Target, a cyanobacterial coiled coil domain-containing protein: MSDRLTYQGEMETKLQQLGAQLDQLKAKADQAGEDVKADIEAKIEALKTKRDEITQQLAALKEAGDDAWESLKAGFQSAWDELSKAFEEAASKFKGE

Starting nanobody: QVQLQESGGGLVQAGDSLRLSCAASGRNFKVIMMGWFRQAPGKEREFVAASGYLNQYADSVKGRFTISRNNAKNTVYLQMNSLKPEDTAVYYCVAFIREPDPDTGGKVVRSYWGQGTQVTVSS

Predicted structure:
């Protein structure tokens, strides 16, 4: 049971941190040329939308009964892994050029 | 309370496609998410795909399987392309439903499972 609370707390923190990271990426994009800025901003907005959707999934996971927990966690973890990977790919375009 | 009915399984050859369907029926329920798990003989049940606020996939099926949902019909679909022998399993539909919790008086999300549909992929 404490494992559920720990996982939920960790994921809440990670989602908050990703929100801040997306804001920082947006600020970097605002300083880019107009063509690069438009492309990156669209990707950032898509990532923000996905983060919001995953936040709603976390709320459902927090309401999970014992029978549903492991199954909902598996789906949530998969969604988080995809979002995290997509963010890193987007962010890497500003680092390594 | 809530009943799930899967369909669409069968025996196919490697490289073939199948489409699974699962419909939820019953009274006074709201589906939060629907998805698919599978279980091969002698193995633990594993996550395949889910559709809720966004679509999610296990790494082993990404790029080959596509989940979709018709919310008006409480029906989820799994399009399985480029099937491999390791995809052989009983595929279970699952629905995650927010409902009243009689123990607390609040709400709880519970899982409801179908009886499973066999998918067999021969080499």
């Amino acid at each position: 049971m404490s494992d559920r609370l720990t996982y939920q707390g960790e994921m809440e923190t990670k989602l908050q941190q990703l929100g801040a990271q997306l804001d920082q990426l947006k600020a970097k994009a605002d300083q880019a040329g107009e063509d690069v800025k438009a492309d990156i901003e669209a990707k950032i907005e898509a990532l923000k939308t996905k983060r919001d959707e995953i936040t709603q999934q976390l709320a459902a996971l927090k309401e999970a009964g014992d029978d549903a927990w492991e199954s909902l966690k598996a789906g949530f973890q998969s969604a988080w892994d995809e979002l995290s990977k997509a963010f890193e790919e987007a962010a890497s375009k500003f680092k390594g050029e | 309370q809530v009943q799930l009915q899967e369909s669409g399984g069968g025996l196919v050859q490697a490289g073939d496609s199948l489409r699974l369907s699962c419909a939820a029926s019953g009274r006074n329920f709201k589906v939060i998410m629907m998805g698919w798990f599978r279980q091969a003989p002698g193995k633990e049940r594993e996550f395949v795909a889910a559709s809720g606020y966004l679509n999610q996939y296990a790494d082993s099926v990404k790029g080959r399987f596509t989940i979709s949902r018709n919310n008006a019909k409480n029906t989820v679909y799994l399009q399985m392309n480029s099937l491999k022998p390791e995809d052989t399993a009983v595929y279970y539909c699952v629905a995650f439903i927010r409902e009243p919790d009689p123990d607390t008086g609040g709400k709880v999300v519970r899982s409801y499972w179908g009886q499973g549909t066999q998918v067999t992929v021969s080499s």

The site is a largely helical surface running from target Glu53 to Glu82. The nanobody's CDR2 covers both ends of that stretch, CDR3 meets the turn between target Glu63 and Asp67, and framework Phe37 and Phe47 rest on target Ser71 and Gly75. Numbering is sequential along each chain, not an antibody scheme.

All structures and outcomes here are computed, with each change judged by a prediction model's interface score rather than by experiment. Each candidate mutates the template, meaning the best nanobody so far.

## Candidate 1

The mutations are p.Gln56His, p.Val109Lys and p.Ser111Val. Gln56 hydrogen-bonds to target Gln57, Val109 pairs backbones with target Glu63 and Gly65, and Ser111 hydrogen-bonds to target Asp67. The set is predicted to weaken binding greatly, and no reliable pose emerges. Burying lysine near target Leu72 or losing the serine hydroxyl could contribute.

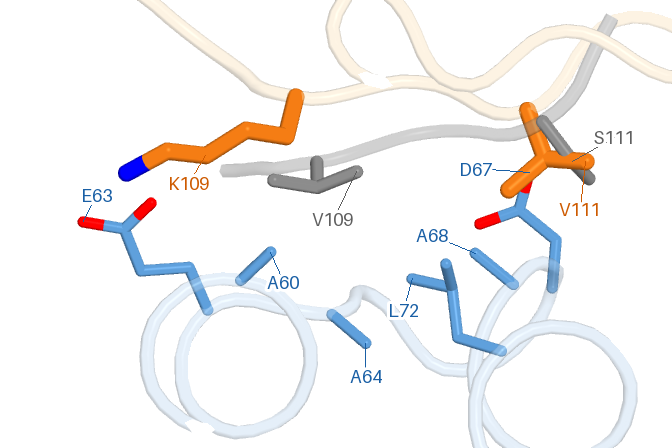
p.Val109Lys and p.Ser111Val overlaid on the template's pose near target Glu63, Asp67 and Leu72, with old side chains gray, new ones orange and target residues blue. Dashes in these pictures mark polar contacts in a single prediction; the text goes by what most predictions agree on, which may be fewer bonds.

## Candidate 2

In CDR1, p.Met33Ile replaces a side chain lying against target Gln57. The score is about level, so the template stays. Ile33 reaches target Leu61 and Leu72, but the pose shifts and Val109 loses its backbone bond to target Glu63. Gains and losses may cancel.

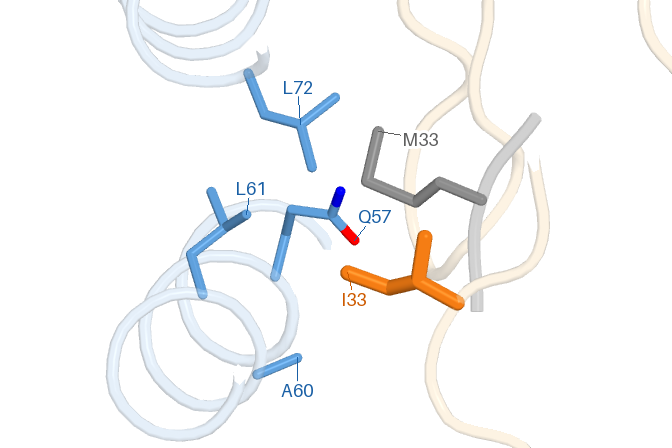
p.Met33Ile with target Gln57, Leu61 and Leu72.

## Candidate 3

Next come p.Tyr57His, p.Arg110Ala and p.Ser111Asn. Tyr57 makes a backbone hydrogen bond with target Ser78, while Arg110 and Ser111 both hold target Asp67. This is expected to hurt, and the model cannot place the nanobody confidently. Disturbing both Asp67 partners together is a plausible cause.

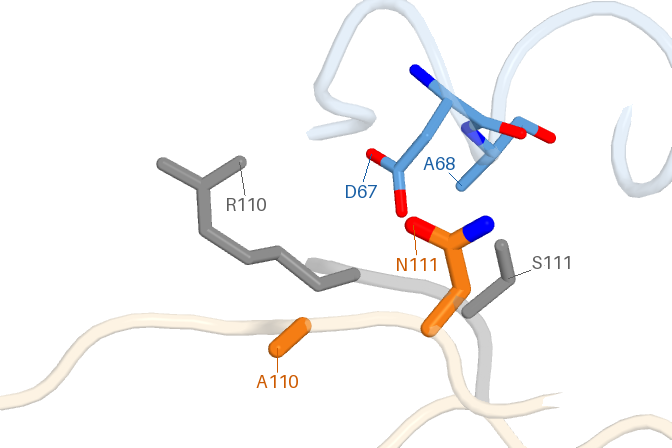
p.Ser111Asn and p.Arg110Ala overlaid on the template's pose by target Asp67 and Ala68.

## Candidate 4

This one combines p.Leu54Val, p.Gln56Asn and p.Phe96His. Leu54 touches target Glu53 and Ile54, Gln56 spans target Gln57, Gly75 and Ala79, and Phe96 covers target Ala68, Ser71 and Leu72. The result is far superior by the score and becomes the template.

Val54 adds target Lys50, Asn56 hydrogen-bonds to target Ser78 and the Gly75 backbone, and His96 keeps target Ser71 and Leu72. Tyr57 gains a backbone bond with target Glu82, while Ser111 trades some Asp67 bonding for target Ser71. Shorter side chains may seat CDR2 better, though no mutation is isolated.

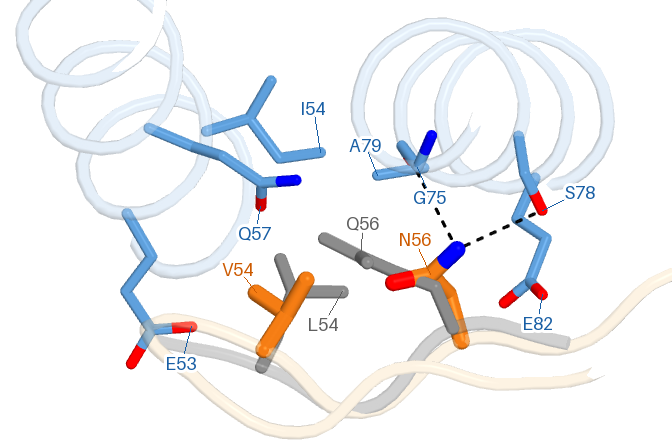
p.Gln56Asn and p.Leu54Val with target Glu53, Ile54, Gly75 and Ser78.

## Candidate 5

Here p.Met33Gln and p.Tyr53His alter two residues touching target Gln57, and p.Ser111Asn alters the partner of target Asp67 and Ser71. The trio is expected to hurt badly and yields no trustworthy pose. More polar side chains may pack poorly here, although Asn111, shared with candidate 3, is also suspect.

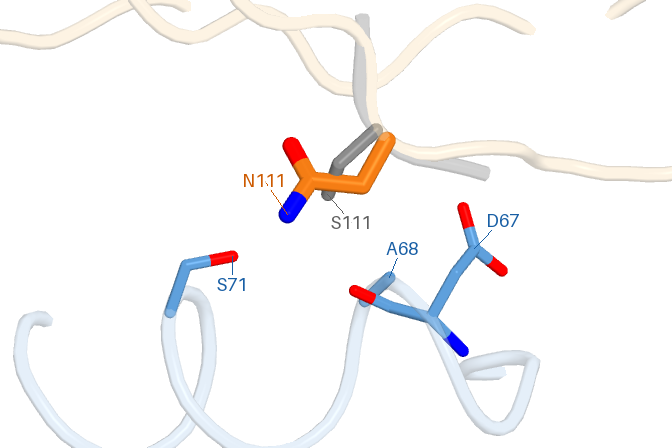
p.Ser111Asn overlaid on the template's pose near target Asp67, Ala68 and Ser71.

## Candidate 6

CDR2 receives p.Tyr53Met, p.Asn56Ser and p.Tyr57Pro. Tyr53 lies on target Glu53, Gln56 and Gln57, Asn56 bonds to target Gly75 and Ser78, and Tyr57 to target Ser78 and Glu82. Predicted binding is essentially unchanged, and the template stands. Met53 keeps most of the packing, Ser56 the Gly75 bond and Pro57 the Ser78 backbone bond, suggesting that neither tyrosine ring is essential.

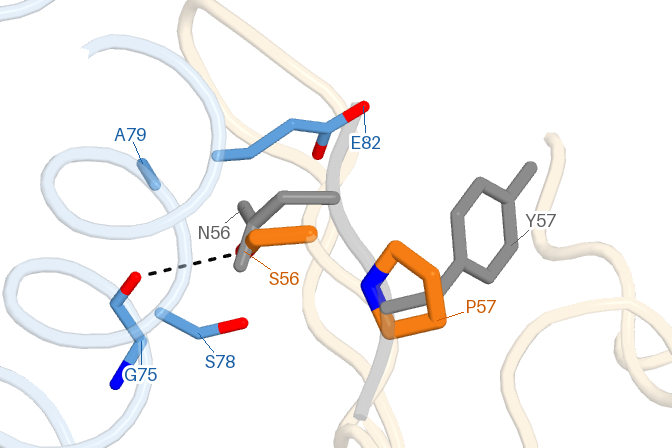
p.Asn56Ser and p.Tyr57Pro with target Gly75, Ser78 and Glu82.

## Candidate 7

With p.Val109Ile, a residue resting on target Glu63 and Leu72 grows slightly. The score hardly moves, so valine stays. Ile109 preserves the backbone pairing and adds target Ala60, apparently too little to matter alone.

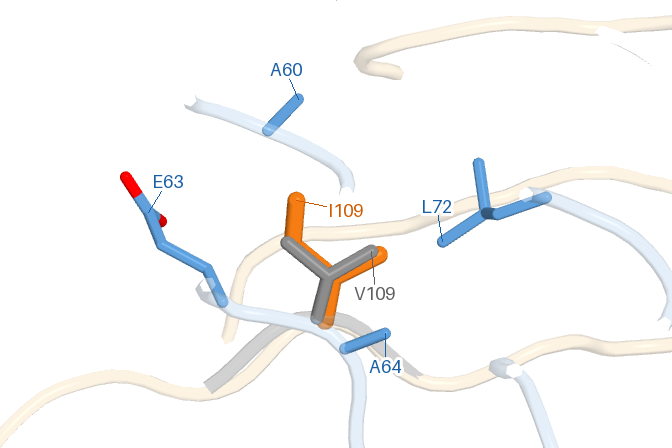
p.Val109Ile with target Ala60, Glu63 and Leu72.

## Candidate 8

The mutations p.Asn56Ile, p.Val109His and p.Ser111Lys affect the contacts with target Gly75 and Ser78, Glu63 and Leu72, and Asp67 and Ser71, respectively. This candidate is far inferior by the score, and its placement is uncertain. Isoleucine cannot make asparagine's side-chain hydrogen bonds, and the larger CDR3 residues may crowd the target.

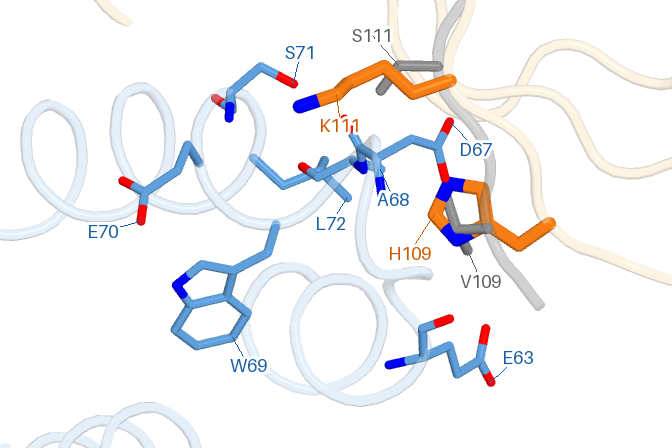
p.Val109His and p.Ser111Lys overlaid on the template's pose near target Glu63, Asp67 and Leu72.

## Candidate 9

Now p.Tyr57Phe changes the neighbor of target Ser78 and Glu82, while p.Arg110Tyr and p.Ser111Arg change both partners of target Asp67. Binding is predicted to weaken sharply, with no dependable pose. Tyrosine cannot form Arg110's salt bridge, and arginine may be too large for position 111.

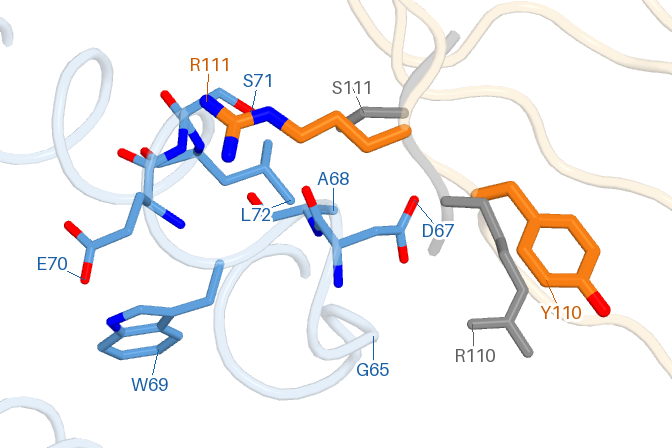
p.Ser111Arg and p.Arg110Tyr overlaid on the template's pose around target Asp67, Ala68 and Ser71.

## Candidate 10

Alone, p.Asn56Arg replaces the amide bonded to target Gly75 and Ser78. It is expected to hurt severely, and the model settles on no clear pose. Since glutamine, asparagine and serine all dock here, a long charged side chain probably cannot fit so close to the helix.

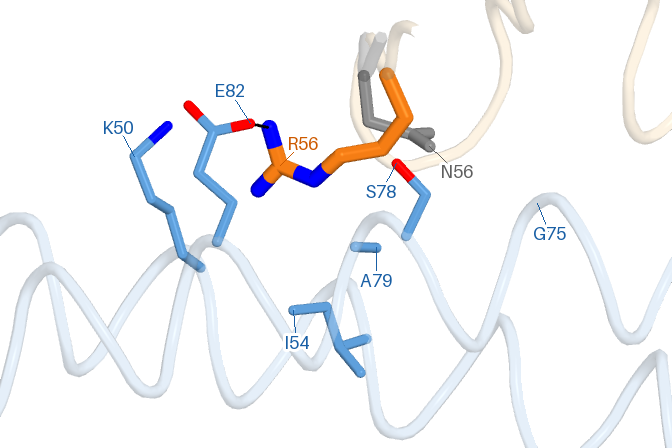
p.Asn56Arg overlaid on the template's pose near target Gly75, Ser78 and Ala79.

## Candidate 11

This set is p.Tyr53Ser, p.Val54Met and p.Arg110Lys. Tyr53 and Val54 cover the target between Lys50 and Gln57, and Arg110 forms a salt bridge with target Asp67. It roughly ties with the template, which is retained. Ser53 bonds to the target Glu53 backbone, Met54 reaches target Ala79, and Lys110 only grazes Asp67. The salt bridge thus seems dispensable, or is offset by the new contacts.

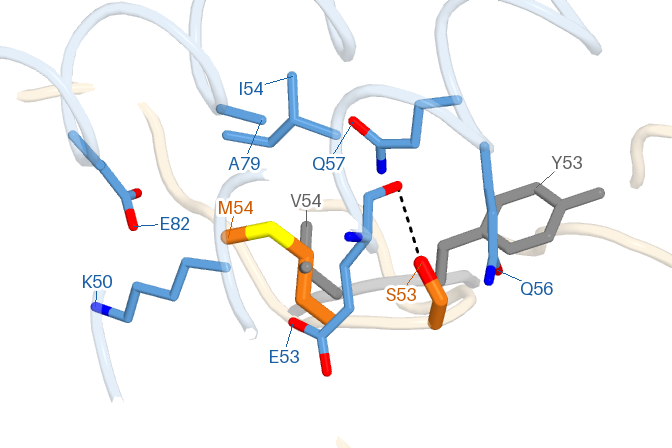
p.Val54Met and p.Tyr53Ser with target Glu53, Ile54 and Ala79.

## Candidate 12

The changes are p.Tyr57Trp, beside target Ser78 and Glu82, with p.Arg98Asn and p.Val109Ile, whose old residues meet target Glu63 through a salt bridge and backbone pairing. Together they are predicted to weaken binding substantially. Asn98 has no stable partner, Trp57 loses Glu82, and Ile109 misses target Leu72. Ile109 alone is neutral and candidate 6 tolerates losing the Glu82 bond, so the missing salt bridge is the leading suspect.

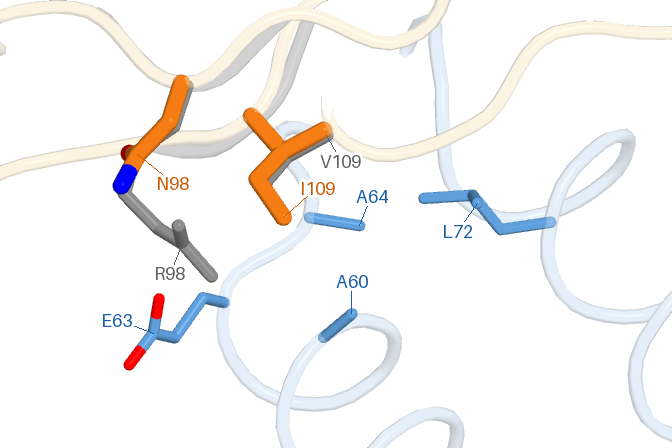
p.Val109Ile and p.Arg98Asn with target Ala60, Glu63 and Leu72.

## Candidate 13

CDR3 takes p.His96Phe, p.Val109Ile and p.Ser111Glu. His96 and Val109 share target Leu72, and Ser111 bonds to target Asp67 and Ser71. The candidate is inferior by the score. It docks differently, with Phe96 reaching target Ala60 and Ala64, Ile109 losing its backbone pairing, and Glu111 bonding to the target Gly65 backbone. Repulsion between Glu111 and Asp67 could drive the move.

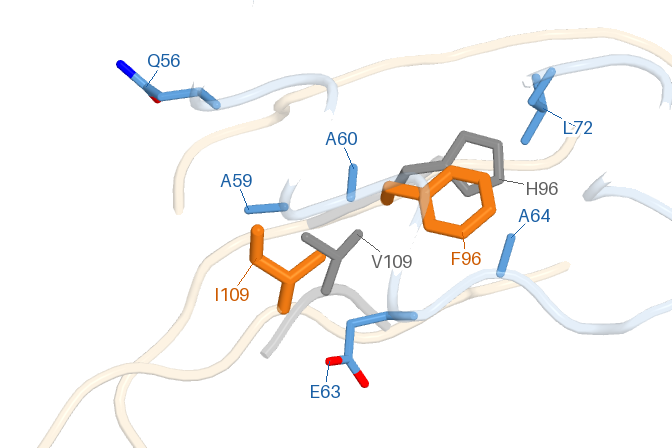
p.Val109Ile and p.His96Phe near target Ala60, Glu63 and Leu72, with the template laid onto the candidate's pose.

## Candidate 14

The single mutation p.Ser111Gly removes a side chain touching target Ala68 and hydrogen-bonding to target Ser71. It is expected to help and is carried forward. Gly111 keeps the backbone bond with target Asp67, and His96 takes over bonding to Ser71. Glycine probably relieves a tight spot, consistent with the poor showing of every candidate with something larger than serine there.

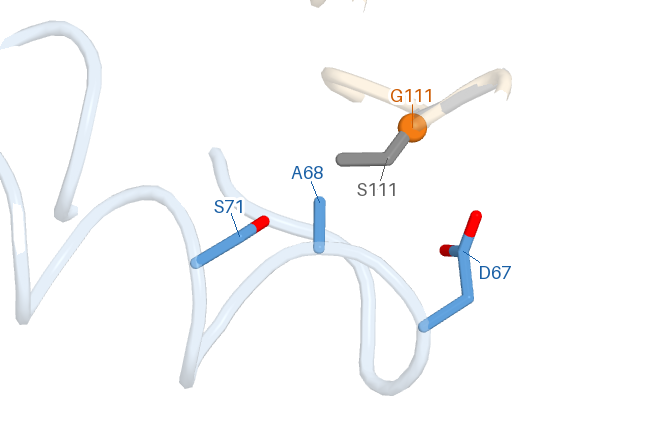
p.Ser111Gly with target Asp67, Ala68 and Ser71.

## Candidate 15

Here p.Ile32Asn, which alters a residue brushing target Ala60, joins p.Tyr57Phe by target Ser78 and Glu82 and p.Arg110Tyr at the target Asp67 salt bridge. The score is far inferior, with no credible pose. Phe57 and Tyr110 recur from candidate 9, casting suspicion on that pair without separating them.

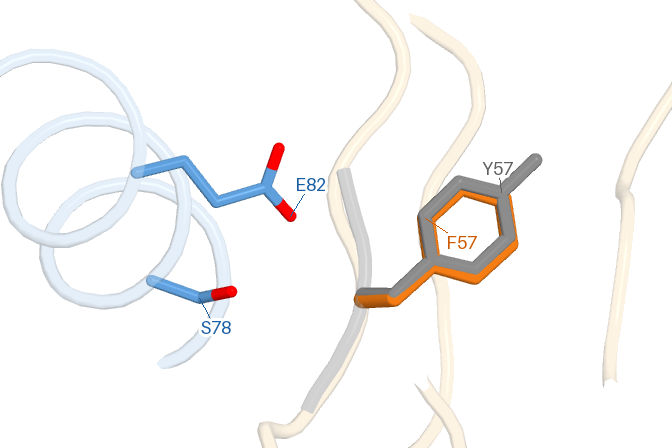
p.Tyr57Phe overlaid on the template's pose beside target Ser78 and Glu82.

## Candidate 16

The mutations are p.Asn56Trp, p.Arg98Ala and p.Val108Ala. Asn56 bonds to target Gly75 and Ser78, Arg98 pairs with target Glu63, and Val108 skims the target's turn. A large loss of binding is predicted, and docking is unresolved. Bulk at position 56 and the removed salt bridge are both likely liabilities.

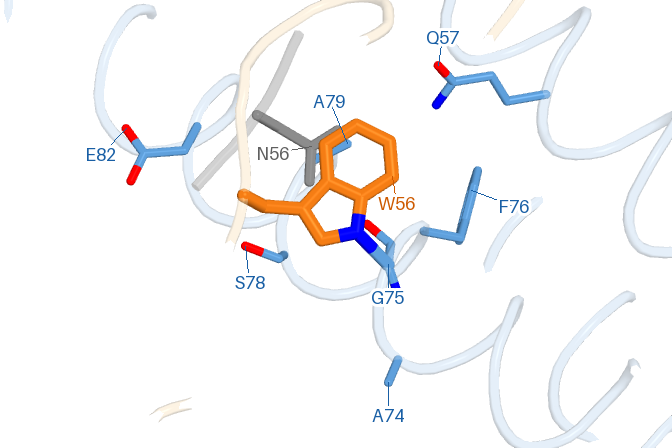
p.Asn56Trp overlaid on the template's pose near target Gly75, Ser78 and Ala79.

## Candidate 17

This candidate makes p.Ile32Val, p.Met33Ile and p.Val109Ile. Ile32 grazes target Ala60, Met33 touches target Gln57 and Leu72, and Val109 lies on target Glu63 and Leu72. The combination is predicted to strengthen binding and becomes the template. Val32 and Ile33 keep those contacts, while Ile109 and Tyr53 both reach Ala60. Each isoleucine is neutral alone on an earlier template, so the gain may come from joint packing, Val32 or the changed background.

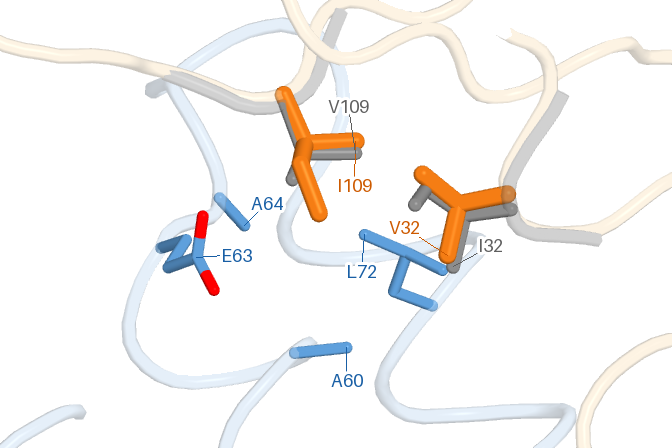
p.Val109Ile and p.Ile32Val with target Ala60, Glu63 and Leu72.

## Candidate 18

With p.Ile33Trp, a large ring replaces the residue between target Gln57 and Leu72. This is expected to hurt. Trp33 keeps Leu72 but loses Gln57, even as His96 gains target Ala68. The space seems better suited to an aliphatic side chain.

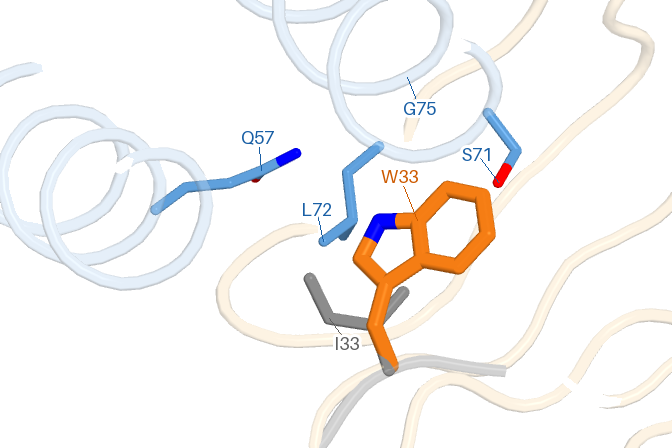
p.Ile33Trp with target Gln57, Ser71 and Leu72.

## Candidate 19

The mutations are p.Tyr53Phe, p.His96Phe and p.Gly111Ser. Tyr53 lies on target Gln56, Gln57 and Ala60, His96 bonds to target Ser71, and Gly111 to target Asp67. The result is far inferior by the score. The nanobody repositions, moving Phe53 onto target Lys50, Ile54 and Ala79 and Phe96 toward target Ala60, while Ser111 loses Asp67. Giving up the Ser71 hydrogen bond may help unseat CDR3.

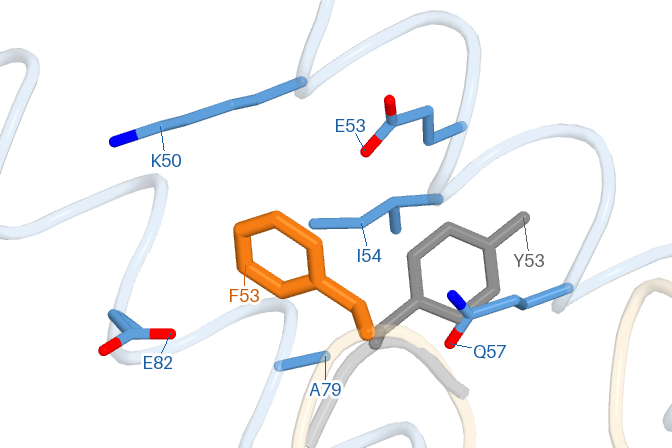
p.Tyr53Phe near target Lys50, Ile54 and Ala79, with the template laid onto the candidate's pose.

## What the predictions favor

Candidate 17 is the overall best, far superior to the start by the score and with a confidently modelled interface. It carries p.Ile32Val, p.Met33Ile, p.Leu54Val, p.Gln56Asn, p.Phe96His, p.Val109Ile and p.Ser111Gly.

Final sequence: QVQLQESGGGLVQAGDSLRLSCAASGRNFKVVIMGWFRQAPGKEREFVAASGYVNNYADSVKGRFTISRNNAKNTVYLQMNSLKPEDTAVYYCVAHIREPDPDTGGKVIRGYWGQGTQVTVSS

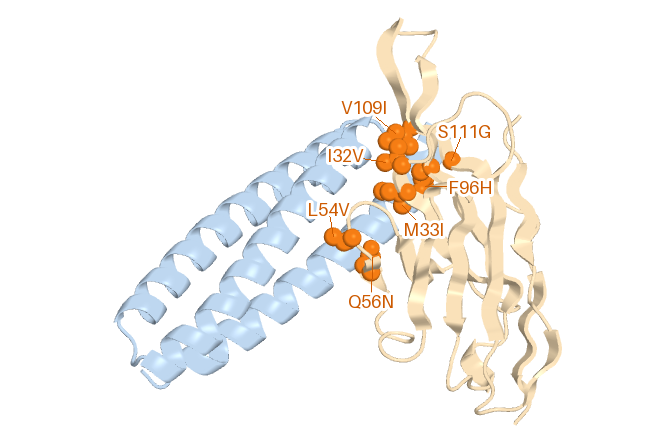
The final complex, with the target pale blue, the nanobody pale orange and side chains differing from the start as orange spheres.

The predictions favor compact side chains where the nanobody meets the helices closely: asparagine or serine at 56 against target Gly75 and Ser78, and glycine at 111 beside target Asp67. Target Leu72 suits aliphatic residues at 33 and 109, with His96 bonding to nearby target Ser71 and framework Phe37 and Phe47 covering the adjacent surface. Position 109 also supplies backbone pairing with target Glu63 and Gly65.

Nanobody Arg98, Arg110, Lys62 and Asp59 complement target Glu63, Asp67, Glu82 and Lys85, respectively. Arg98 looks worth preserving, whereas positions 53 and 54 allow more variety. Avoid arginine at 56 and tryptophan at 33, each unfavorable alone. Evidence from combined mutations also argues against other bulky residues at 56, anything larger than serine at 111, lysine or histidine at 109, and removing the positive charge at 98 or 110.